# A nanobody on a Streptomyces DUF4333 domain

The surface this nanobody covers runs from the end of a helix, across neighbouring strands, to loops bearing aspartates and prolines. It belongs to a DUF4333 domain-containing protein from Streptomyces, and the sequence shown may be one domain of that protein.

Target: MTTRNGHTVSKDKLADTVAERLAATTGQAKPDITCPEALEGKADATTRCTLTAADGSTLGVTVTVSAVDGDNVDFDIKADDTPTPAS

Starting nanobody: EVQLVESGGGLVQPGGSLRLSCAASDYTGIPLVMGWYRQAPGKGREFVAAINIDGRTKYADSVKGRFTISRDNSKNTVYLQMNSLRAEDTAVYYCAAFGLLFGAALYWGQGTQVTVSS

Co-folded model of the target and the binder:
């Protein structure tokens, strides 16, 4: 993901990036991802986004900046191992 | 319709081993997380182990060092190798899968009985 001056990825761009990566990894459509805040484009910056399933279950997704090379920001995206069932 | 089908349960002596399998049928794509839960009589369902699509694992403290989870993404199948079994491992073991198919959902198997007894 590319950033420019300010070194911050908006929460909406971050959510879309996470959704695209999970879709590619699973071979399926983009899931509903919500991220609570913008993420600084600085190595080791991290935030917790949420995948919300159609059945109401959720899965946490931890996003960490793994590398910064000029305007390019790489992310490590790790889904939690334990989903939260719908009510 | 997605179905999770467990196999490999049975009766085993303390100290013995069992290998559970669970296949996700009619699932296109790869589940993001697969795992195992268990429920002993009169108790709630408890987490045993999970494995993420990238191979990362998590274990309940009670099974660490004795149980090993693995998955074969080409078959959408998760395995649980259970070694050094103890009486307290006696339970119905349930397979679970969380995947993005059909807007994402959490799926459960029907369970397989594991009994550890002399």
């Amino acid at each position: 993901m590319t950033t420019r001056n300010g070194h911050t990825v908006s929460k909406d761009k971050l959510a879309d990036t996470v959704a695209e990566r999970l879709a590619a990894t699973t071979g399926q459509a983009k899931p509903d991802i919500t991220c609570p805040e913008a993420l600084e484009g600085k190595a080791d910056a991290t935030t917790r986004c949420t995948l919300t399933a159609a059945d109401g279950s959720t899965l946490g997704v931890t996003v960490t900046v793994s590398a910064v090379d000029g305007d390019n920001v790489d992310f490590d995206i790790k889904a939690d191992d334990t989903p939260t069932p719908a009510s | 319709e997605v179905q999770l089908v467990e196999s490999g349960g049975g009766l085993v002596q303390p100290g013995g081993s069992l290998r559970l399998s669970c296949a996700a049928s009619d699932y296109t794509g790869i589940p993001l997380v697969m795992g195992w839960y268990r429920q002993a009589p009169g108790k709630g369902r408890e987490f045993v182990a999970a494995i993420n699509i990238d191979g990362r694992t998590k274990y309940a403290d009670s099974v660490k060092g004795r149980f090993t989870i693995s998955r074969d993404n080409s078959k959408n199948t998760v395995y649980l190798q259970m070694n050094s079994l103890r009486a307290e491992d006696t339970a119905v073991y349930y397979c679970a899968a969380f995947g993005l198919l059909f807007g994402a959902a959490l799926y459960w198997g029907q369970g397989t009985q594991v009994t550890v007894s002399s």

Every structure and every verdict on binding here is computed, not measured. Residues are numbered sequentially along each chain, without an antibody numbering scheme. Each candidate carries one mutation in the nanobody and is compared with the working design, the best one so far.

## The target's helix and strands

R56W changes a CDR2 arginine that lies against the target's Lys78, despite their like charges, and hydrogen-bonds to the backbone of its Ala79. The candidate comes out far behind in the prediction, with no reliable placement on the target. Tryptophan removes the charge repulsion, but its rigid ring probably cannot reproduce the reach and hydrogen bonding of arginine.

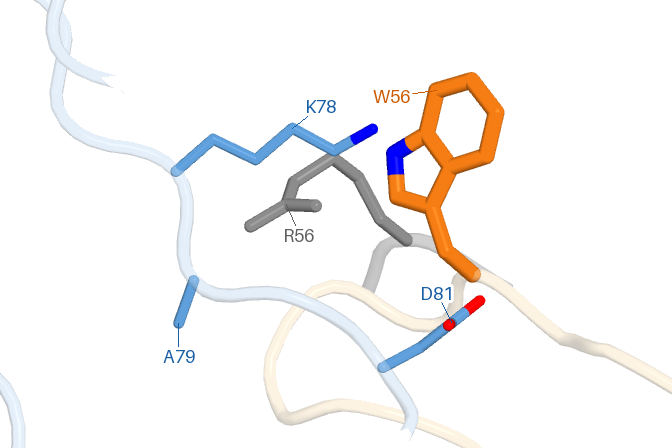
R56W beside the target's Lys78, Ala79 and Asp81, with the old side chain gray, the new one orange and target residues blue. Throughout, dashed lines are the polar contacts of just the one model drawn; only those that persist from model to model count as bonds in the text.

L32N alters a CDR1 leucine nestled among the target's Leu22, Thr26, Leu59 and Ala79. In the prediction it falls far behind, and the complex is too uncertain to read. An amide in this largely nonpolar hollow would probably give up water without finding good partners.

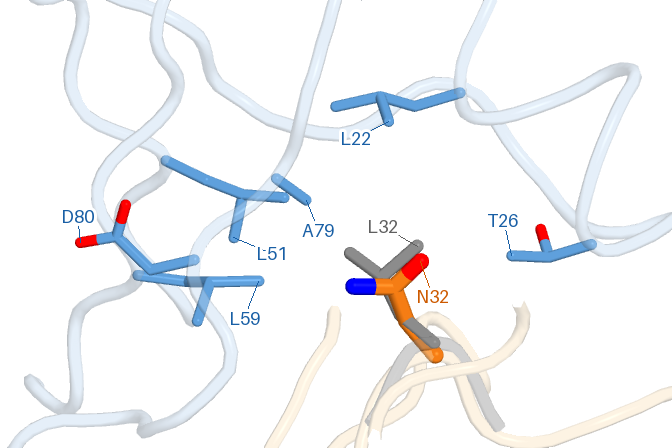
L32N with the target's Leu22, Thr26, Leu59 and Ala79.

In CDR3, F98L replaces a ring that rests on the target's Leu51, Ala53, Leu59 and Pro83. This candidate also ends far behind, without a dependable predicted arrangement. Leucine is hydrophobic too, but may lack the flat breadth needed to span this patch.

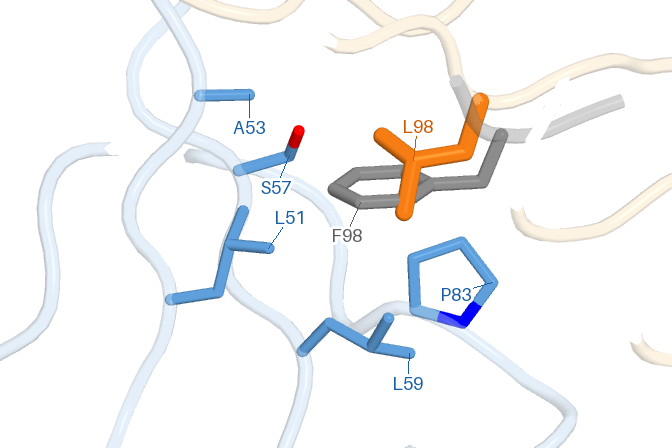
F98L with the target's Leu51, Ala53, Leu59 and Pro83.

## CDR1 along the end of the helix

I30N changes a residue held to the target's Thr26 by a hydrogen bond between backbones. It comes out ahead in the prediction and joins the working design. Asn30 makes the same bond, so the contacts do not explain the gain. A polar side chain may suit a position with no nonpolar partner.

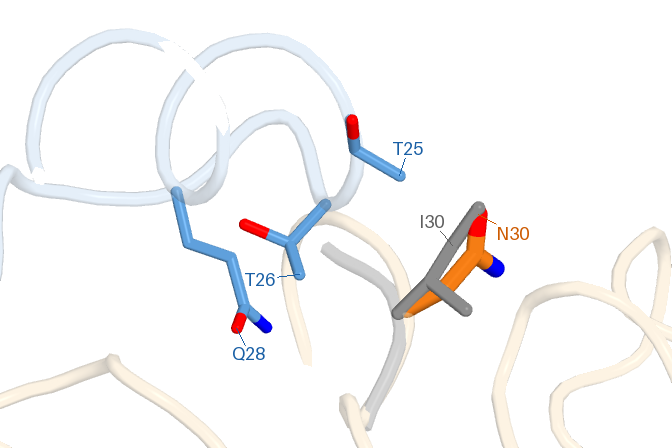
I30N near the target's Thr25, Thr26 and Gln28.

L32Y puts an aromatic ring in place of the leucine that fits between the target's helix and strands. The prediction leaves it far behind and settles on no trustworthy complex. Taken with the asparagine result, this suggests a hollow selective for both size and nonpolar character.

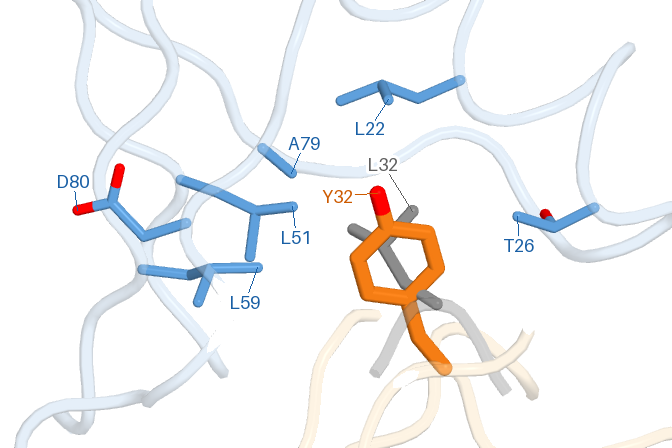
L32Y with the target's Leu22, Thr26, Leu59 and Ala79.

N30L replaces the new asparagine, whose backbone bonds to the target's Thr26. The candidate comes out behind. That bond survives, and contacts even appear elsewhere: the binder's Tyr27 touches and hydrogen-bonds to the target's Gln28, and its Leu100 meets the target's Leu51. These gains do not explain the result, but both isoleucine and leucine now trail asparagine, consistent with a preference for polarity.

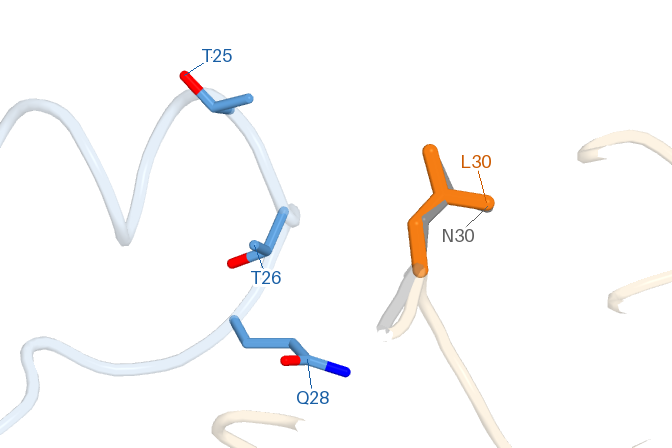
N30L near the target's Thr25, Thr26 and Gln28.

T28A trims a binder threonine whose backbone hydrogen-bonds to the target's Gln28. The two designs come out about level in the prediction, and threonine stays. Alanine keeps the bond, so the side chain seems to contribute little.

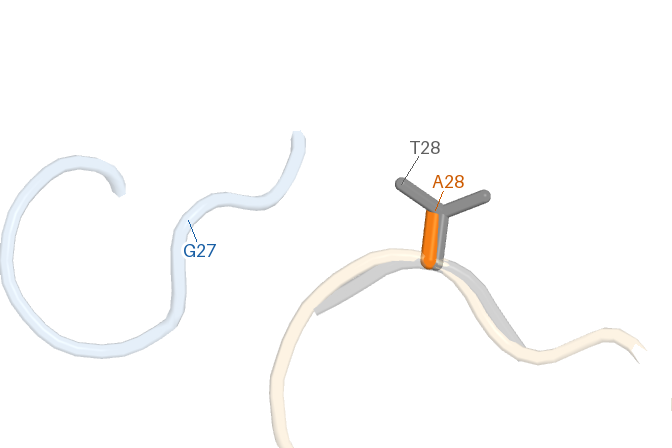
T28A beside the target's Gly27.

## CDR2 beside the target's strand

D54Y replaces a binder aspartate that has no consistent contact with the target. The prediction puts the candidate behind. Tyrosine hydrogen-bonds to the backbone of the target's Ile77 and lies against its Lys78 and Ala79. Meanwhile the binder's Leu32 loses the target's Leu22, its Ala50 loses Asp81, and its Asn52 no longer bonds to the Ala79 backbone. The ring probably gains its contacts by shifting its neighbours out of position.

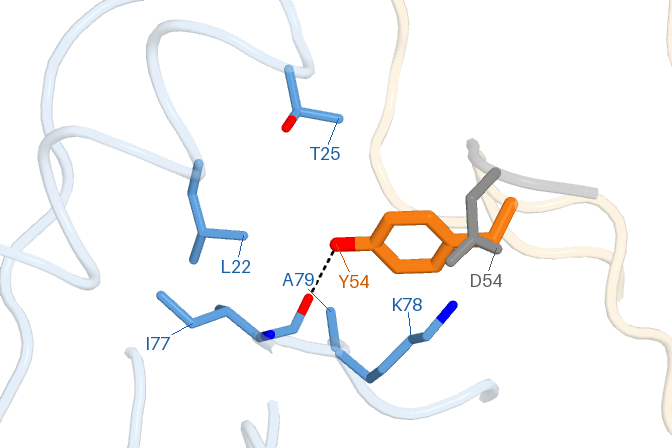
D54Y with the target's Ile77, Lys78 and Ala79.

## CDR3 between the target's loops

G103I adds a branched side chain where the binder's backbone hydrogen-bonds to that of the target's Ala54. It comes out far behind, and no credible bound position is predicted. Glycine allows close approaches and backbone angles that isoleucine does not, and the loop may depend on either.

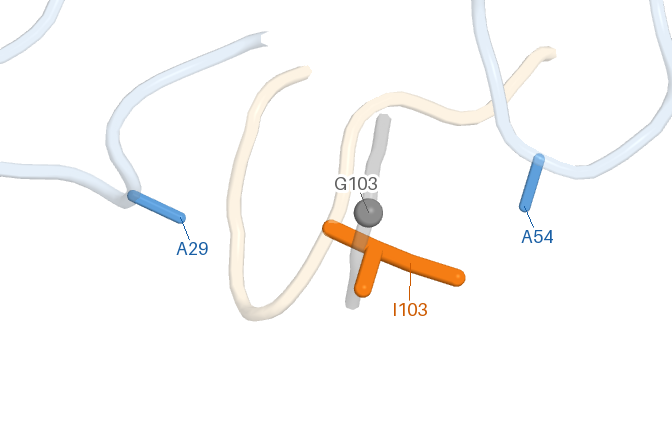
G103I with the target's Ala29 and Ala54.

L100R changes a leucine that touches the target's Leu22, Thr26, Gln28 and Pro31 and bonds to Gln28 through its backbone. Here too the prediction places the candidate far behind, with its docking unresolved. A long, charged side chain is probably a poor match for this mostly nonpolar recess.

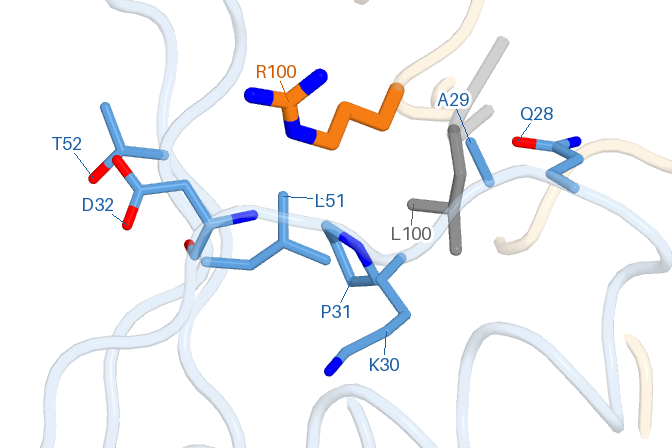
L100R with the target's Gln28, Pro31, Asp32 and Leu51.

A105S adds a hydroxyl to a binder alanine lying against the target's Asp55. The candidate comes out ahead and becomes the working design. Serine only grazes the target's Ala53, Asp55 and Ser57, so no new bond accounts for the gain. A hydroxyl may be more comfortable at this polar edge.

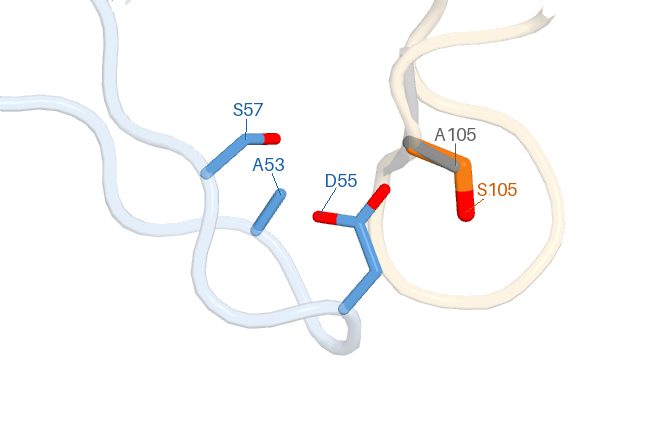
A105S with the target's Ala53, Asp55 and Ser57.

G99S gives a side chain to a binder glycine that only brushes the target's Gln28. In the prediction it moves ahead, and the mutation is carried forward. Ser99 touches Gln28 just as lightly. The contacts offer no explanation, though serine may restrain the loop between Phe98 and Leu100.

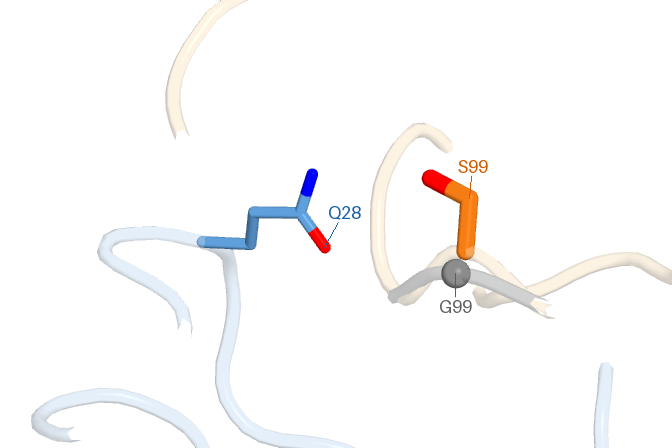
G99S beside the target's Gln28.

L100T shortens the leucine that reaches the target's Leu22, Thr26, Gln28 and Pro31. This candidate finishes behind. Threonine keeps the backbone bond and the contact with Pro31, and adds hydrogen bonds to the target's Gln28 and Ala29 backbone, but no longer reaches Leu22 or Thr26. The added bonds apparently do not repay the lost packing against the helix.

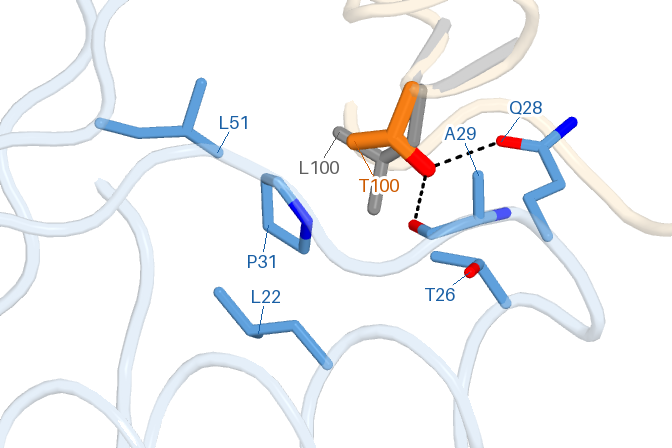
L100T with the target's Leu22, Thr26, Gln28, Ala29 and Pro31.

## Around the target's Gln28 and its nonpolar patch

Y27L changes a CDR1 tyrosine that hydrogen-bonded to the target's Gln28 in the starting design but now merely skims it. The candidate comes out ahead in the prediction and is adopted. Leucine makes equally little contact, and the binder's Leu100 stops packing against Gln28. The contacts leave the gain unexplained; it may arise within the nanobody's own loop.

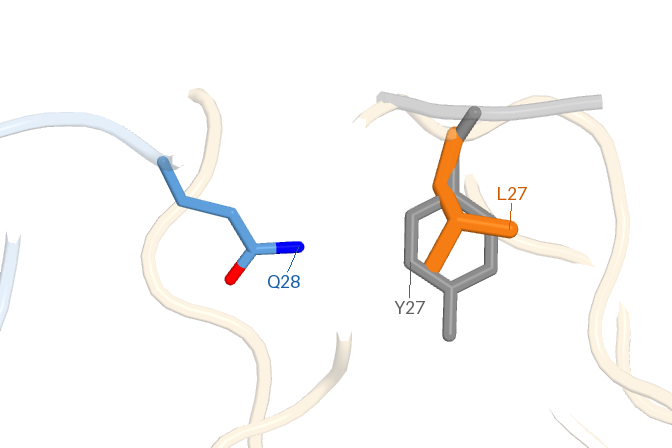
Y27L beside the target's Gln28.

L100W enlarges the leucine, which now touches the target's Leu22, Thr26 and Pro31. It lands far behind in the prediction. Tryptophan keeps those contacts, adds the target's Gln28, Leu51 and Ala53, and hydrogen-bonds to the backbones of Ala29 and Ala54. Across the interface, however, the binder's Phe47 loses the target's Thr82, Ala50 loses Asp81, and Asn52 loses its bond to Asp81. The oversized ring may tilt the nanobody away from that loop.

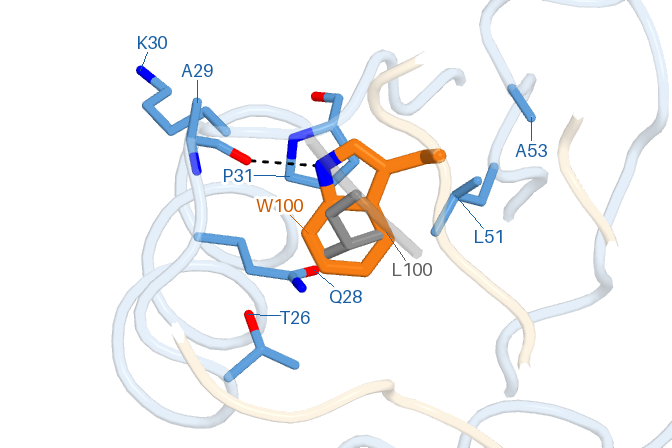
L100W with the target's Thr26, Gln28, Ala29, Pro31, Leu51 and Ala53.

F98Y adds a hydroxyl to the ring covering the target's Leu51, Ala53, Leu59 and Pro83. The prediction is essentially a tie, and phenylalanine is retained. Tyrosine keeps all but Ala53 and hydrogen-bonds to the target's Ser57, while the binder's Ser105 gains a bond to Asp55. In exchange, the binder's Leu32 loses the target's Leu59 and its Asn52 loses the bond to Asp81. Gains and losses seem to cancel, and the contrast with leucine points to the ring as the important feature.

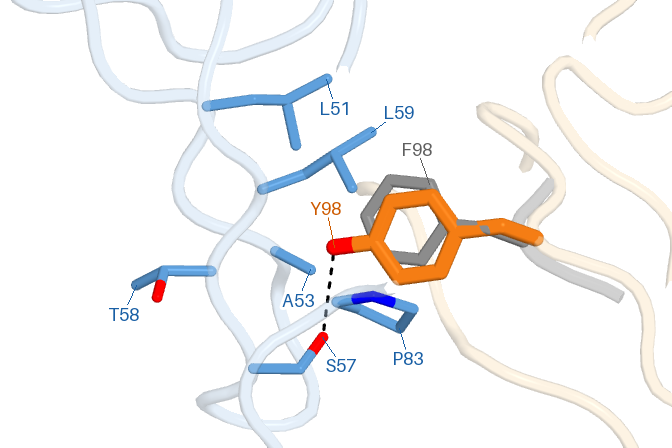
F98Y with the target's Leu51, Ala53, Ser57, Leu59 and Pro83.

L100T is tried again, now alongside Leu27, replacing the leucine that meets the target's Leu22, Thr26 and Pro31. This time it comes out far behind. Threonine again bonds to the target's Gln28 and Ala29 and touches Pro31 without reaching the helix, and the binder's Ser105 also loses contact with Asp55. The cost of a mutation evidently can depend on the design around it.

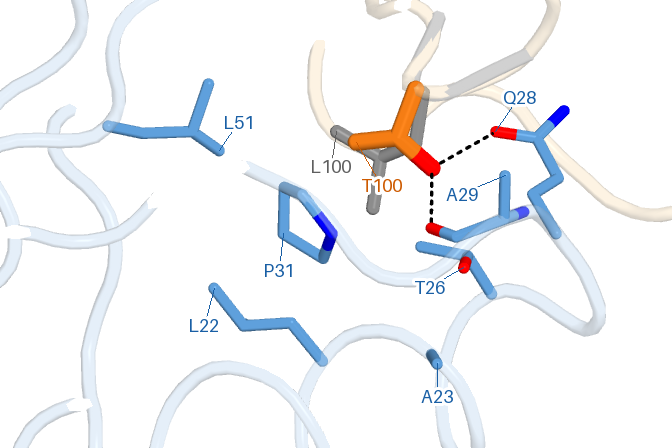
L100T with the target's Leu22, Thr26, Gln28, Ala29 and Pro31.

## The whole interface

The best design carries Y27L+I30N+G99S+A105S. It comes out far ahead of the starting nanobody in the prediction, with a confidently modelled interface.

Final nanobody: EVQLVESGGGLVQPGGSLRLSCAASDLTGNPLVMGWYRQAPGKGREFVAAINIDGRTKYADSVKGRFTISRDNSKNTVYLQMNSLRAEDTAVYYCAAFSLLFGASLYWGQGTQVTVSS

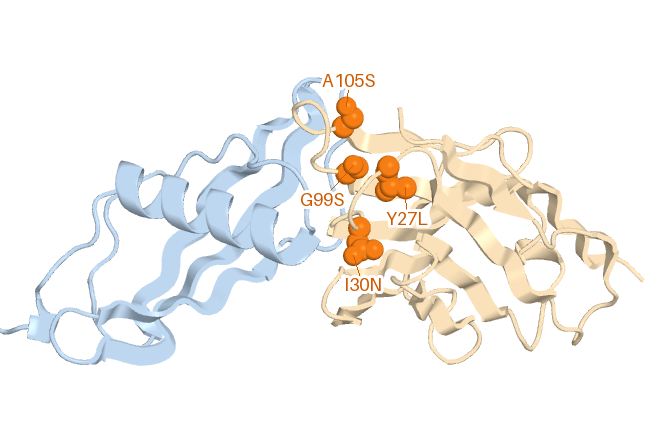
The final complex, with the target pale blue, the binder pale orange and side chains that differ from the start as orange spheres.

The predictions favor a closely fitted nonpolar centre: leucines at binder positions 32 and 100 against the target's helix, and an aromatic ring at 98 over its Leu51, Leu59 and Pro83. Tyrosine serves about as well as phenylalanine at 98, whereas leucine does not, and the smaller, larger or charged replacements tried at 32 and 100 all fall behind.

Around that centre, they favor keeping Arg56 beside the target's Lys78 and Ala79, and Gly103 against its Ala54. The binder's Asn52, never mutated, bonds to the target's Ala79, Asp80 and Asp81. The predicted gains come where side chains touch the target lightly: asparagine at 30, serine at 99 and 105, and leucine at 27. Position 28 accepts threonine or alanine.

The predictions argue against adding bulk at binder positions 54, 100 or 103, and against trading nonpolar packing at the helix for hydrogen bonds. On this surface, new contacts in one place can cost established ones elsewhere.